Mutating a minibinder against RNA polymerase sigma factor SigD

The target is SigD from Nocardiaceae, possibly a single domain of it: MTKLQRPDALDGLEVAARHGGAASKARLYCAVRPLAVRRARVELEPHAAELVADAVCRSVVNSVPGRAASDGSLVRLVHSTTRRLIDRTDSKSRIGLPAEIEALPERLREVLIMRLIVGLDVDDTAVVLGRTHAQVLVEQHRALATLSAVAAAAAS

The starting binder is: MRYRFLVIVRDEDDDDDSSVGYKVIDYDSDKPPKDPDVPAFVRERAHELAKKTGLNDVFIFRLPIYD

A model of the two together, with the target as the first chain:
């Protein structure tokens, strides 16, 4: 049985990286990087997205010694850092979303991105977006229904 | 390189509160899929989902490329 990598596992990797050497920090880096690059590829061309992802990883790993338990989930820090670095990226590096996804109401699009593009579970999506578990489930369903309805209308 | 597709299946007759199925399919390739083409592997998986669920209206979206 293959154990799936989860954002909950980030908290364990954070603890290990706080106390460990280069190997522990590299494991945290490798766990963070997919989350950052997936998010960045939503808005940035490939090369810029890779640069953002590596910068996010360095920032997150370097912040670990100074974090307190009260600072919240590491996945929230990963998301906020990724957002910040995307926002600082040259507008020439930005790309458009697929038209059907871009047409979604922002609230639904955010859930779609976190759940299906970044790959966060419901709990972590709720934390990152400031939603309840129930809201994430409902909004995911609405995002999927809206996306298919828009696509069906365009095909007619 | 890993490419990601979102498959959505729904009932052809209902666009409100209808059953919606979905599957995210990862596809590893040395070549990016040609737009707008969907790889045969992904189409096959979409048809399998439609058959399994009985939801015959099928939509496939290419999501941003990531590693």
């Amino acid at each position: 049985m293959t154990k799936l990598q989860r954002p909950d596992a980030l908290d364990g990797l954070e603890v290990a990286a706080r106390h460990g050497g280069a190997a522990s920090k590299a494991r945290l880096y490798c766990a963070v990087r997919p989350l950052a690059v997936r998010r960045a590829r939503v808005e940035l061309e490939p090369h810029a997205a890779e640069l953002v992802a590596d910068a996010v990883c360095r920032s997150v790993v370097n912040s670990v010694p100074g974090r307190a338990a009260s600072d919240g989930s590491l996945v929230r820090l990963v998301h906020s850092t990724t957002r910040r670095l995307i926002d600082r990226t040259d507008s020439k590096s930005r790309i458009g979303l697929p038209a059907e996804i871009e047409a979604l109401p922002e609230r639904l699009r955010e859930v779609l991105i976190m759940r299906l593009i970044v790959g966060l579970d419901v709990d972590d999506t709720a934390v990152v977006l400031g939603r309840t578990h129930a809201q994430v489930l409902v909004e995911q369903h609405r995002a999927l229904a809206t996306l298919s309805a828009v696509a069906a209308a365009a095909a007619s | 390189m890993r490419y990601r597709f979102l498959v959505i299946v729904r009932d052809e007759d209902d666009d409100d509160d209808s059953s919606v199925g979905y599957k995210v399919i990862d596809y590893d390739s040395d070549k990016p899929p040609k737009d707008p083409d969907v790889p045969a592997f992904v189409r096959e998986r979409a048809h399998e989902l439609a058959k399994k669920t009985g939801l015959n209206d099928v939509f496939i979206f290419r999501l941003p490329i990531y590693d």

All structures and binding effects here are predictions from modeled interfaces, not measurements.

(1) Mutant I8->V, F59->S, F61->M is predicted to lower affinity, so the starting design remains the parent. Binder I8 rests on target L144 and L147, while the two phenylalanines cover target E100, L147, S148, A151 and A152. The mutant cannot be placed reliably, but shrinking these strand residues probably removes useful hydrophobic surface.

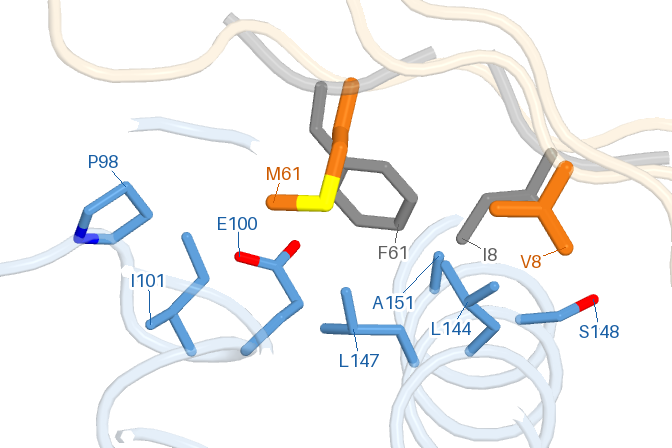
F61->M and I8->V near target E100, L144, L147 and A151, with old side chains gray, new ones orange and target residues blue. Dashes in these pictures mark polar contacts in a single prediction; the description keeps to bonds found in a majority of the models.

(2) The predicted interface for R4->L, L6->M, I8->F, R62->M is far worse than the parent's. Binder L6 and I8 originally share target L144, whereas both arginines only graze the target. There is no dependable model of the new contacts, though a rigid ring at position 8 may crowd this patch.

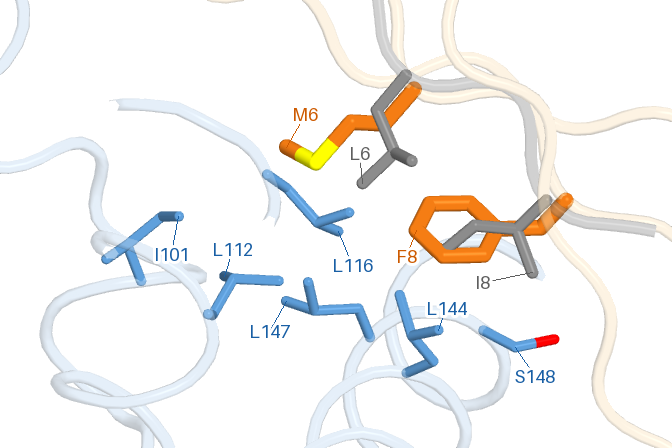
I8->F and L6->M beside target L116, L144 and L147.

(3) Modeling suggests that S18->E, Y22->K, V24->M loosens binding greatly. In the parent, Y22 lies against target L116 and L144 and hydrogen-bonds to Q140, and binder V24 also meets L116. The mutant's placement is uncertain, but lysine seems a poor substitute for a ring that supplies both packing and a polar tip.

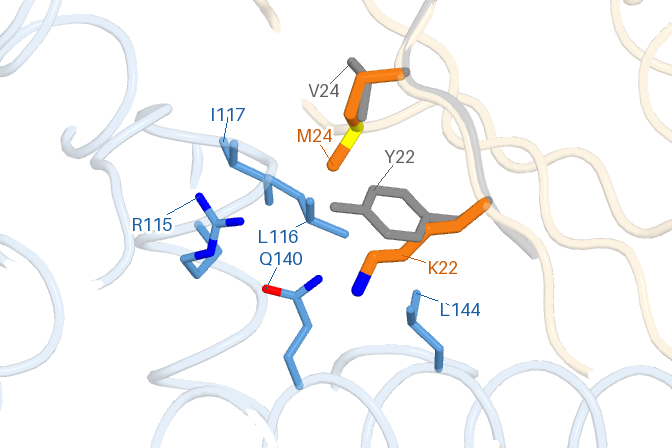
Y22->K and V24->M overlaid on the parent's pose, with target L116, Q140 and L144.

(4) With R10->H, S18->V, V24->S in place, the binder is expected to hold far more loosely. Of the original residues, only V24 makes firm contact, with target L116. Serine could leave that leucine less covered, although no trustworthy pose confirms it.

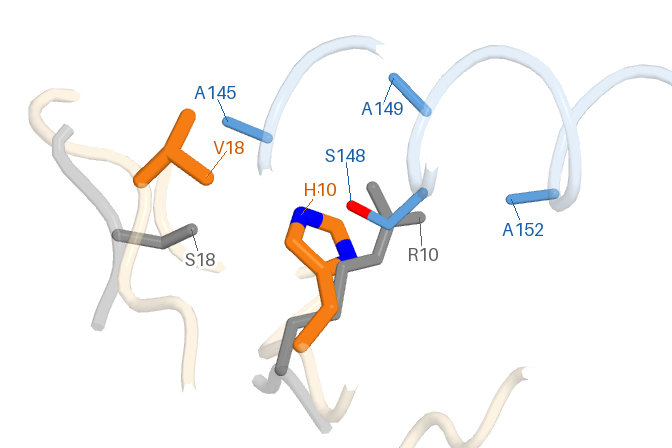
R10->H and S18->V near target A145, S148, A149 and A152.

(5) Mutant R2->K, I8->R, R10->K, F61->G is predicted to cut affinity sharply. Binder I8 and F61 both start out against target L147. The new arrangement is unresolved, but adding a charge and deleting a ring there likely matter more than the two conservative lysine swaps.

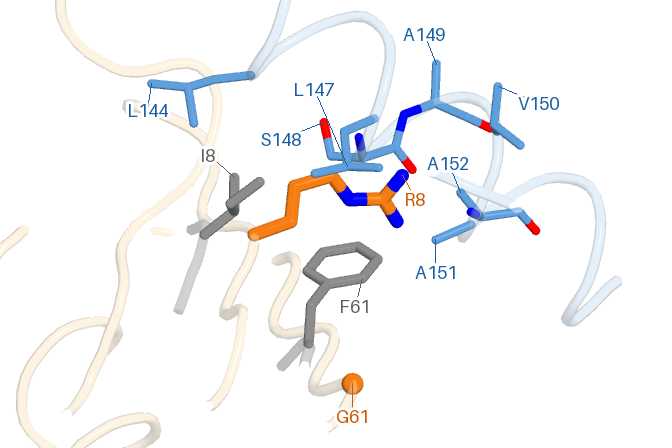
I8->R and F61->G overlaid on the parent's pose, with target L144, L147 and A151.

(6) The computed interface for V20->L, R62->Q, I65->G is better than the parent's, and this mutant becomes the parent. Binder L20 meets target H141, L144 and A145 as valine did, perhaps filling the space more fully. G65 gives up packing against target R41 but keeps the backbone hydrogen bond, and Q62 loses a slight touch on target P98. Elsewhere, binder R4 settles against target I117, and binder R10 hydrogen-bonds to target S148 and the A145 backbone. No single mutation can take the credit.

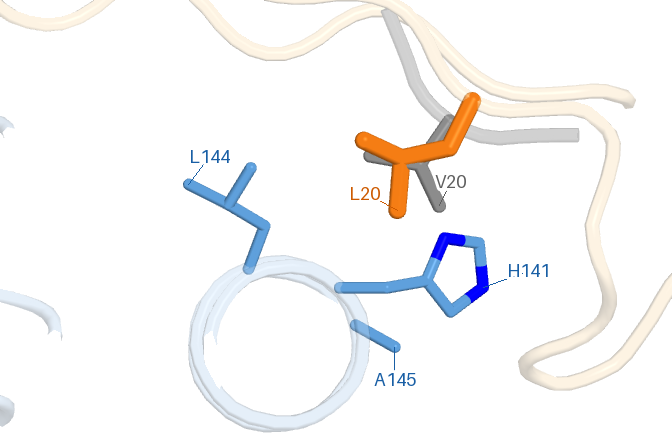
V20->L with target H141, L144 and A145.

(7) The modeled complex suggests that D17->G, V58->T tightens binding, so both are carried forward. Binder position 17 keeps its backbone hydrogen bond to target H141, and position 58 has no stable contact either way. The R10 hydrogen bonds disappear, as does binder I8's contact with target S148, while binder R4 approaches the similarly charged target R38. Glycine might relax the loop, but the contacts do not explain the gain.

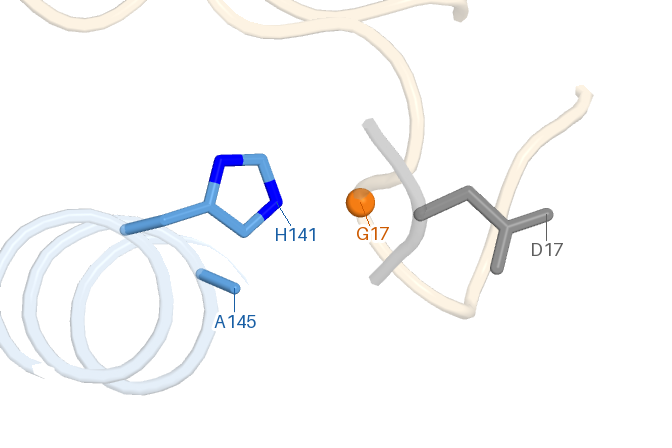
D17->G with target H141 and A145.

(8) Once G21->A, K51->R is introduced, the binder is predicted to bind about as before, and the parent stays. Neither strand position 21 nor helix position 51 engages the target before or after, which fits a neutral result.

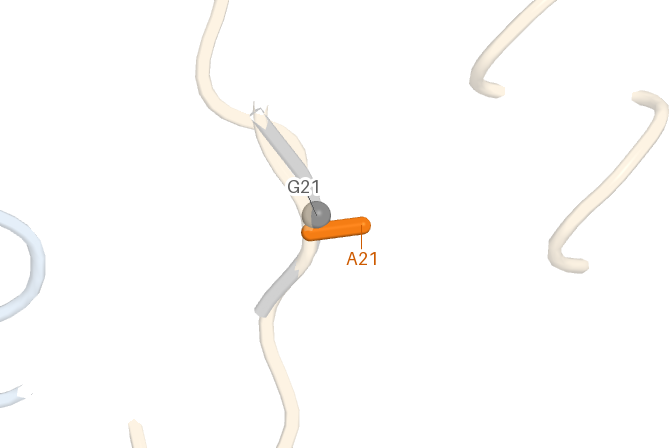
G21->A, with no target residue close enough to draw.

(9) Mutant I8->L, S18->M, F59->S, F61->I is computed to have much lower affinity. Binder L8 and I61 retain their predecessors' partners, and M18 still only brushes target H141. The clearest loss is at binder 59, where serine hardly reaches the target S148, A151 and A152 surface that phenylalanine covered. Such small helix residues probably need a broad side chain across them.

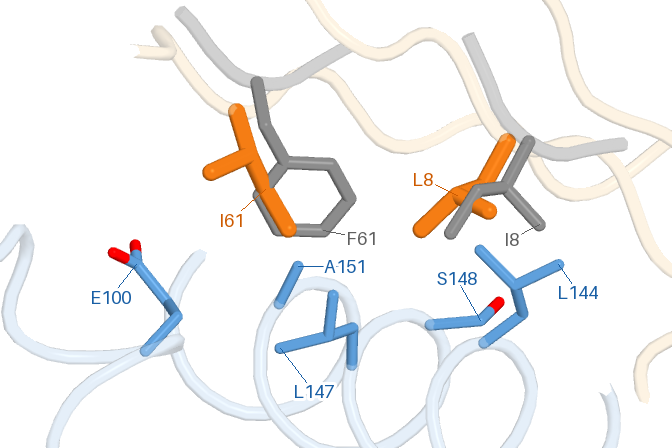
F61->I and I8->L with target E100, L144, L147 and A151.

(10) The predicted interface for L20->Y, P39->M, D57->E, F61->I is far poorer than the parent's. Binder Y20 keeps its packing and adds hydrogen bonds to target H141, while M39 and E57 make little or no contact. I61, however, leaves target E100, L147 and A151 for P98. That loss may outweigh the new bonds, or tyrosine may be too bulky.

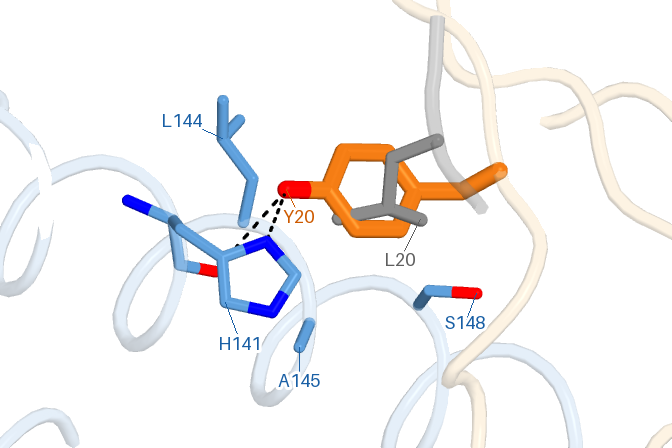
L20->Y with target H141, L144, A145 and S148.

(11) The model suggests that S19->N, F41->Y, T53->S, F61->W strengthens binding, making this the new parent. Binder W61 keeps target L147 and A151 and trades E100 for P98, a plausible partner for a wide aromatic face. Binder D15 and P64 also gain packing on target A149 and L97, respectively. Tryptophan is the likeliest contributor, since the other mutated residues make no lasting contact, but it is not tested alone.

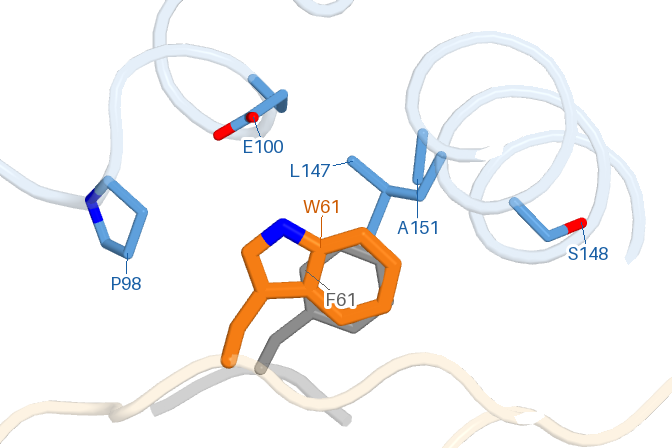
F61->W with target P98, E100, L147 and A151.

(12) With R4->M, Y22->Q, binding is expected to be much looser. Binder R4 by now hydrogen-bonds to the target backbone at L116 and I117, whereas methionine merely leans on I117. Q22 retains target L144 but loses L116 and the Q140 hydrogen bond, and binder L6 also lets go of L116. Either mutation could be costly.

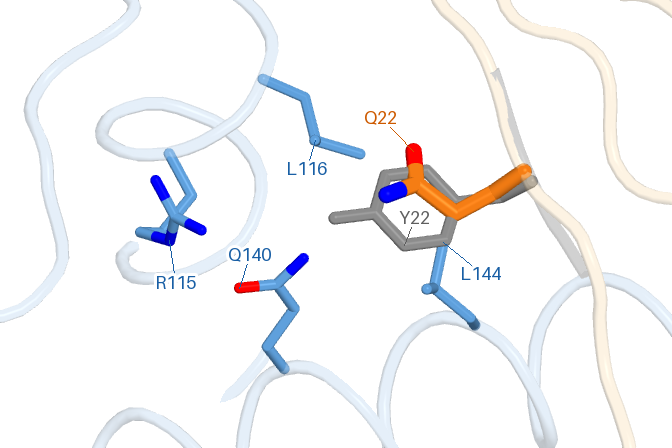
Y22->Q with target R115, L116, Q140 and L144.

(13) Mutant L20->W, F59->V, W61->F is predicted to reduce affinity greatly. Binder V59 holds only target A151, and F61 exchanges A151 for E100. W20 additionally reaches target S148, yet binder G17 loses its bond to target H141. Extra bulk at 20 may displace that loop while coverage shrinks at 59 and 61.

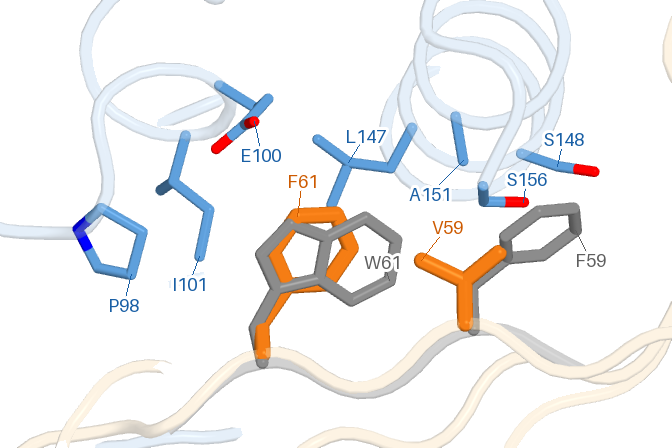
W61->F and F59->V with target P98, E100, L147 and A151.

(14) The computed interface for R4->G, F59->E, P64->S, Y66->A falls far below the parent's. This removes the side chains behind R4's hydrogen bonds, F59's helix packing, P64's contacts with target R41, V42 and L97, and Y66's with target R38. No reliable pose emerges, and the losses cannot be separated.

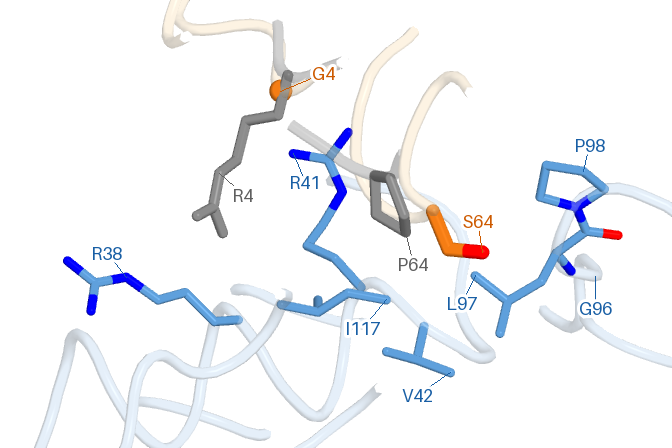
P64->S and R4->G overlaid on the parent's pose, with target R38, R41, V42, L97 and I117.

(15) The modeled complex suggests that V24->I, F59->M weakens binding greatly. Binder I24 still meets target L116, and M59 still covers target S148, A151 and A152. Only binder D15's packing on target A149 goes, so the contacts hardly explain so large a drop. A flexible methionine may fit the same neighbors less well than a flat ring.

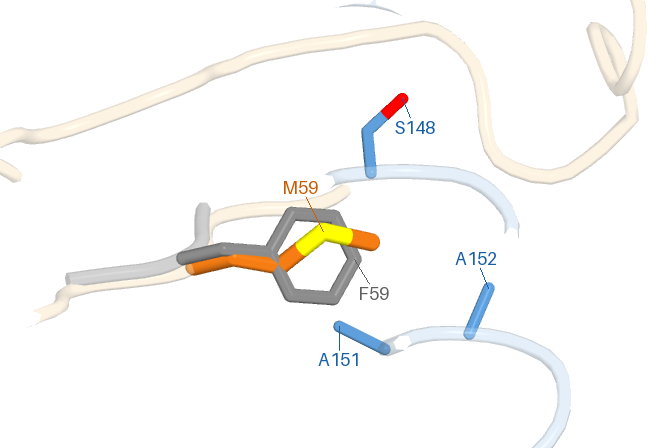
F59->M with target S148, A151 and A152.

(16) After D15->E, D57->E, the binder is expected to bind much as before, so the parent is kept. E15 eases off target A149, E57 just reaches target A152, and binder W61 gains a hydrogen bond to target E100. These peripheral, charge-preserving changes seem either minor or offsetting.

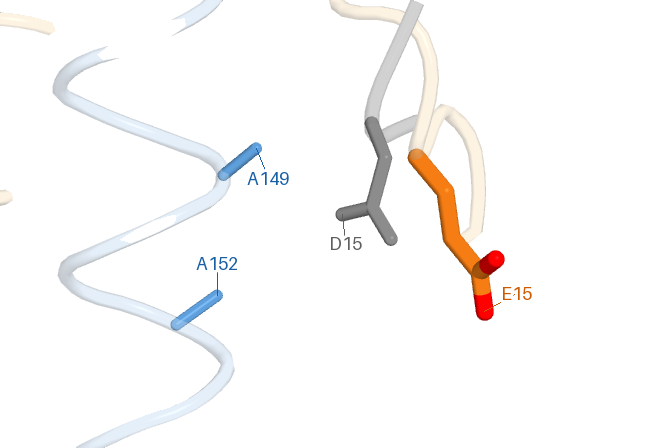
D15->E with target A149 and A152.

(17) Mutant M1->E, Q62->F, L63->M is predicted to lower affinity and is not kept. Binder M63 adds target L116 to its I117 contact, while E1 and F62 make little or no contact. Meanwhile binder R4 loses its bond to the target L116 backbone, W61 leaves target P98, and P64 shifts from target R41 toward P98 and I117. The new packing apparently fails to repay what it disturbs.

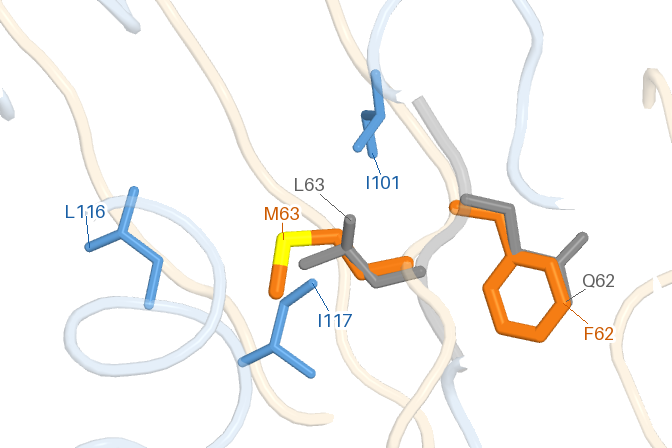
L63->M and Q62->F with target I101, L116 and I117.

The best design is mutant 11, which also carries the mutations of mutants 6 and 7 and is predicted to bind far better than the start: MRYRFLVIVRDEDDDDGSNLGYKVIDYDSDKPPKDPDVPAYVRERAHELAKKSGLNDTFIWQLPGYD

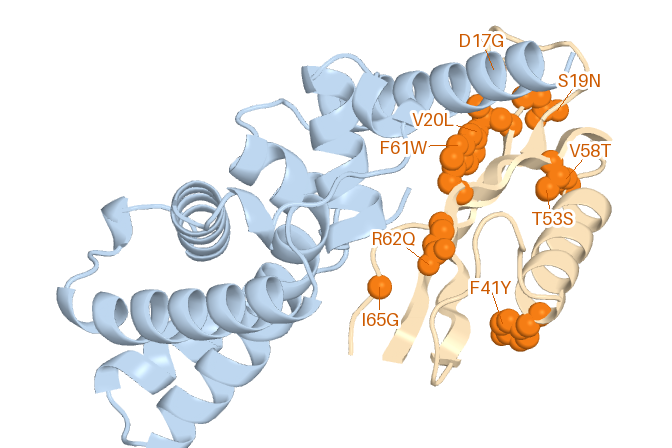
The final complex, with the target pale blue, the binder pale orange and side chains that differ from the start as orange spheres.

The predictions favor a hydrophobic sheet face laid across the target helix running from Q140 to A152. On the binder, that means phenylalanine at 59 over target S148, A151 and A152, tryptophan at 61 against target P98, L147 and A151, and medium aliphatic residues, I8 and L20, around target L144. Binder L6, Y22 and V24 cover target L116, with the tyrosine also bonding to Q140. Arginine at binder 4 is favored for its bonds to the target backbone, despite nearby target R38. In the binder's tail, L63, P64 and Y66 supply packing, while glycine suffices at 17 and 65, which bond through their backbones.

The predictions disfavor mutants that remove the rings at binder 22, 59 or 61, put charged or small polar residues in the hydrophobic face, or place aromatics at 8 or 20. Conservative changes away from that face appear tolerated. Every mutant combines several mutations, so these preferences for individual positions remain inferences.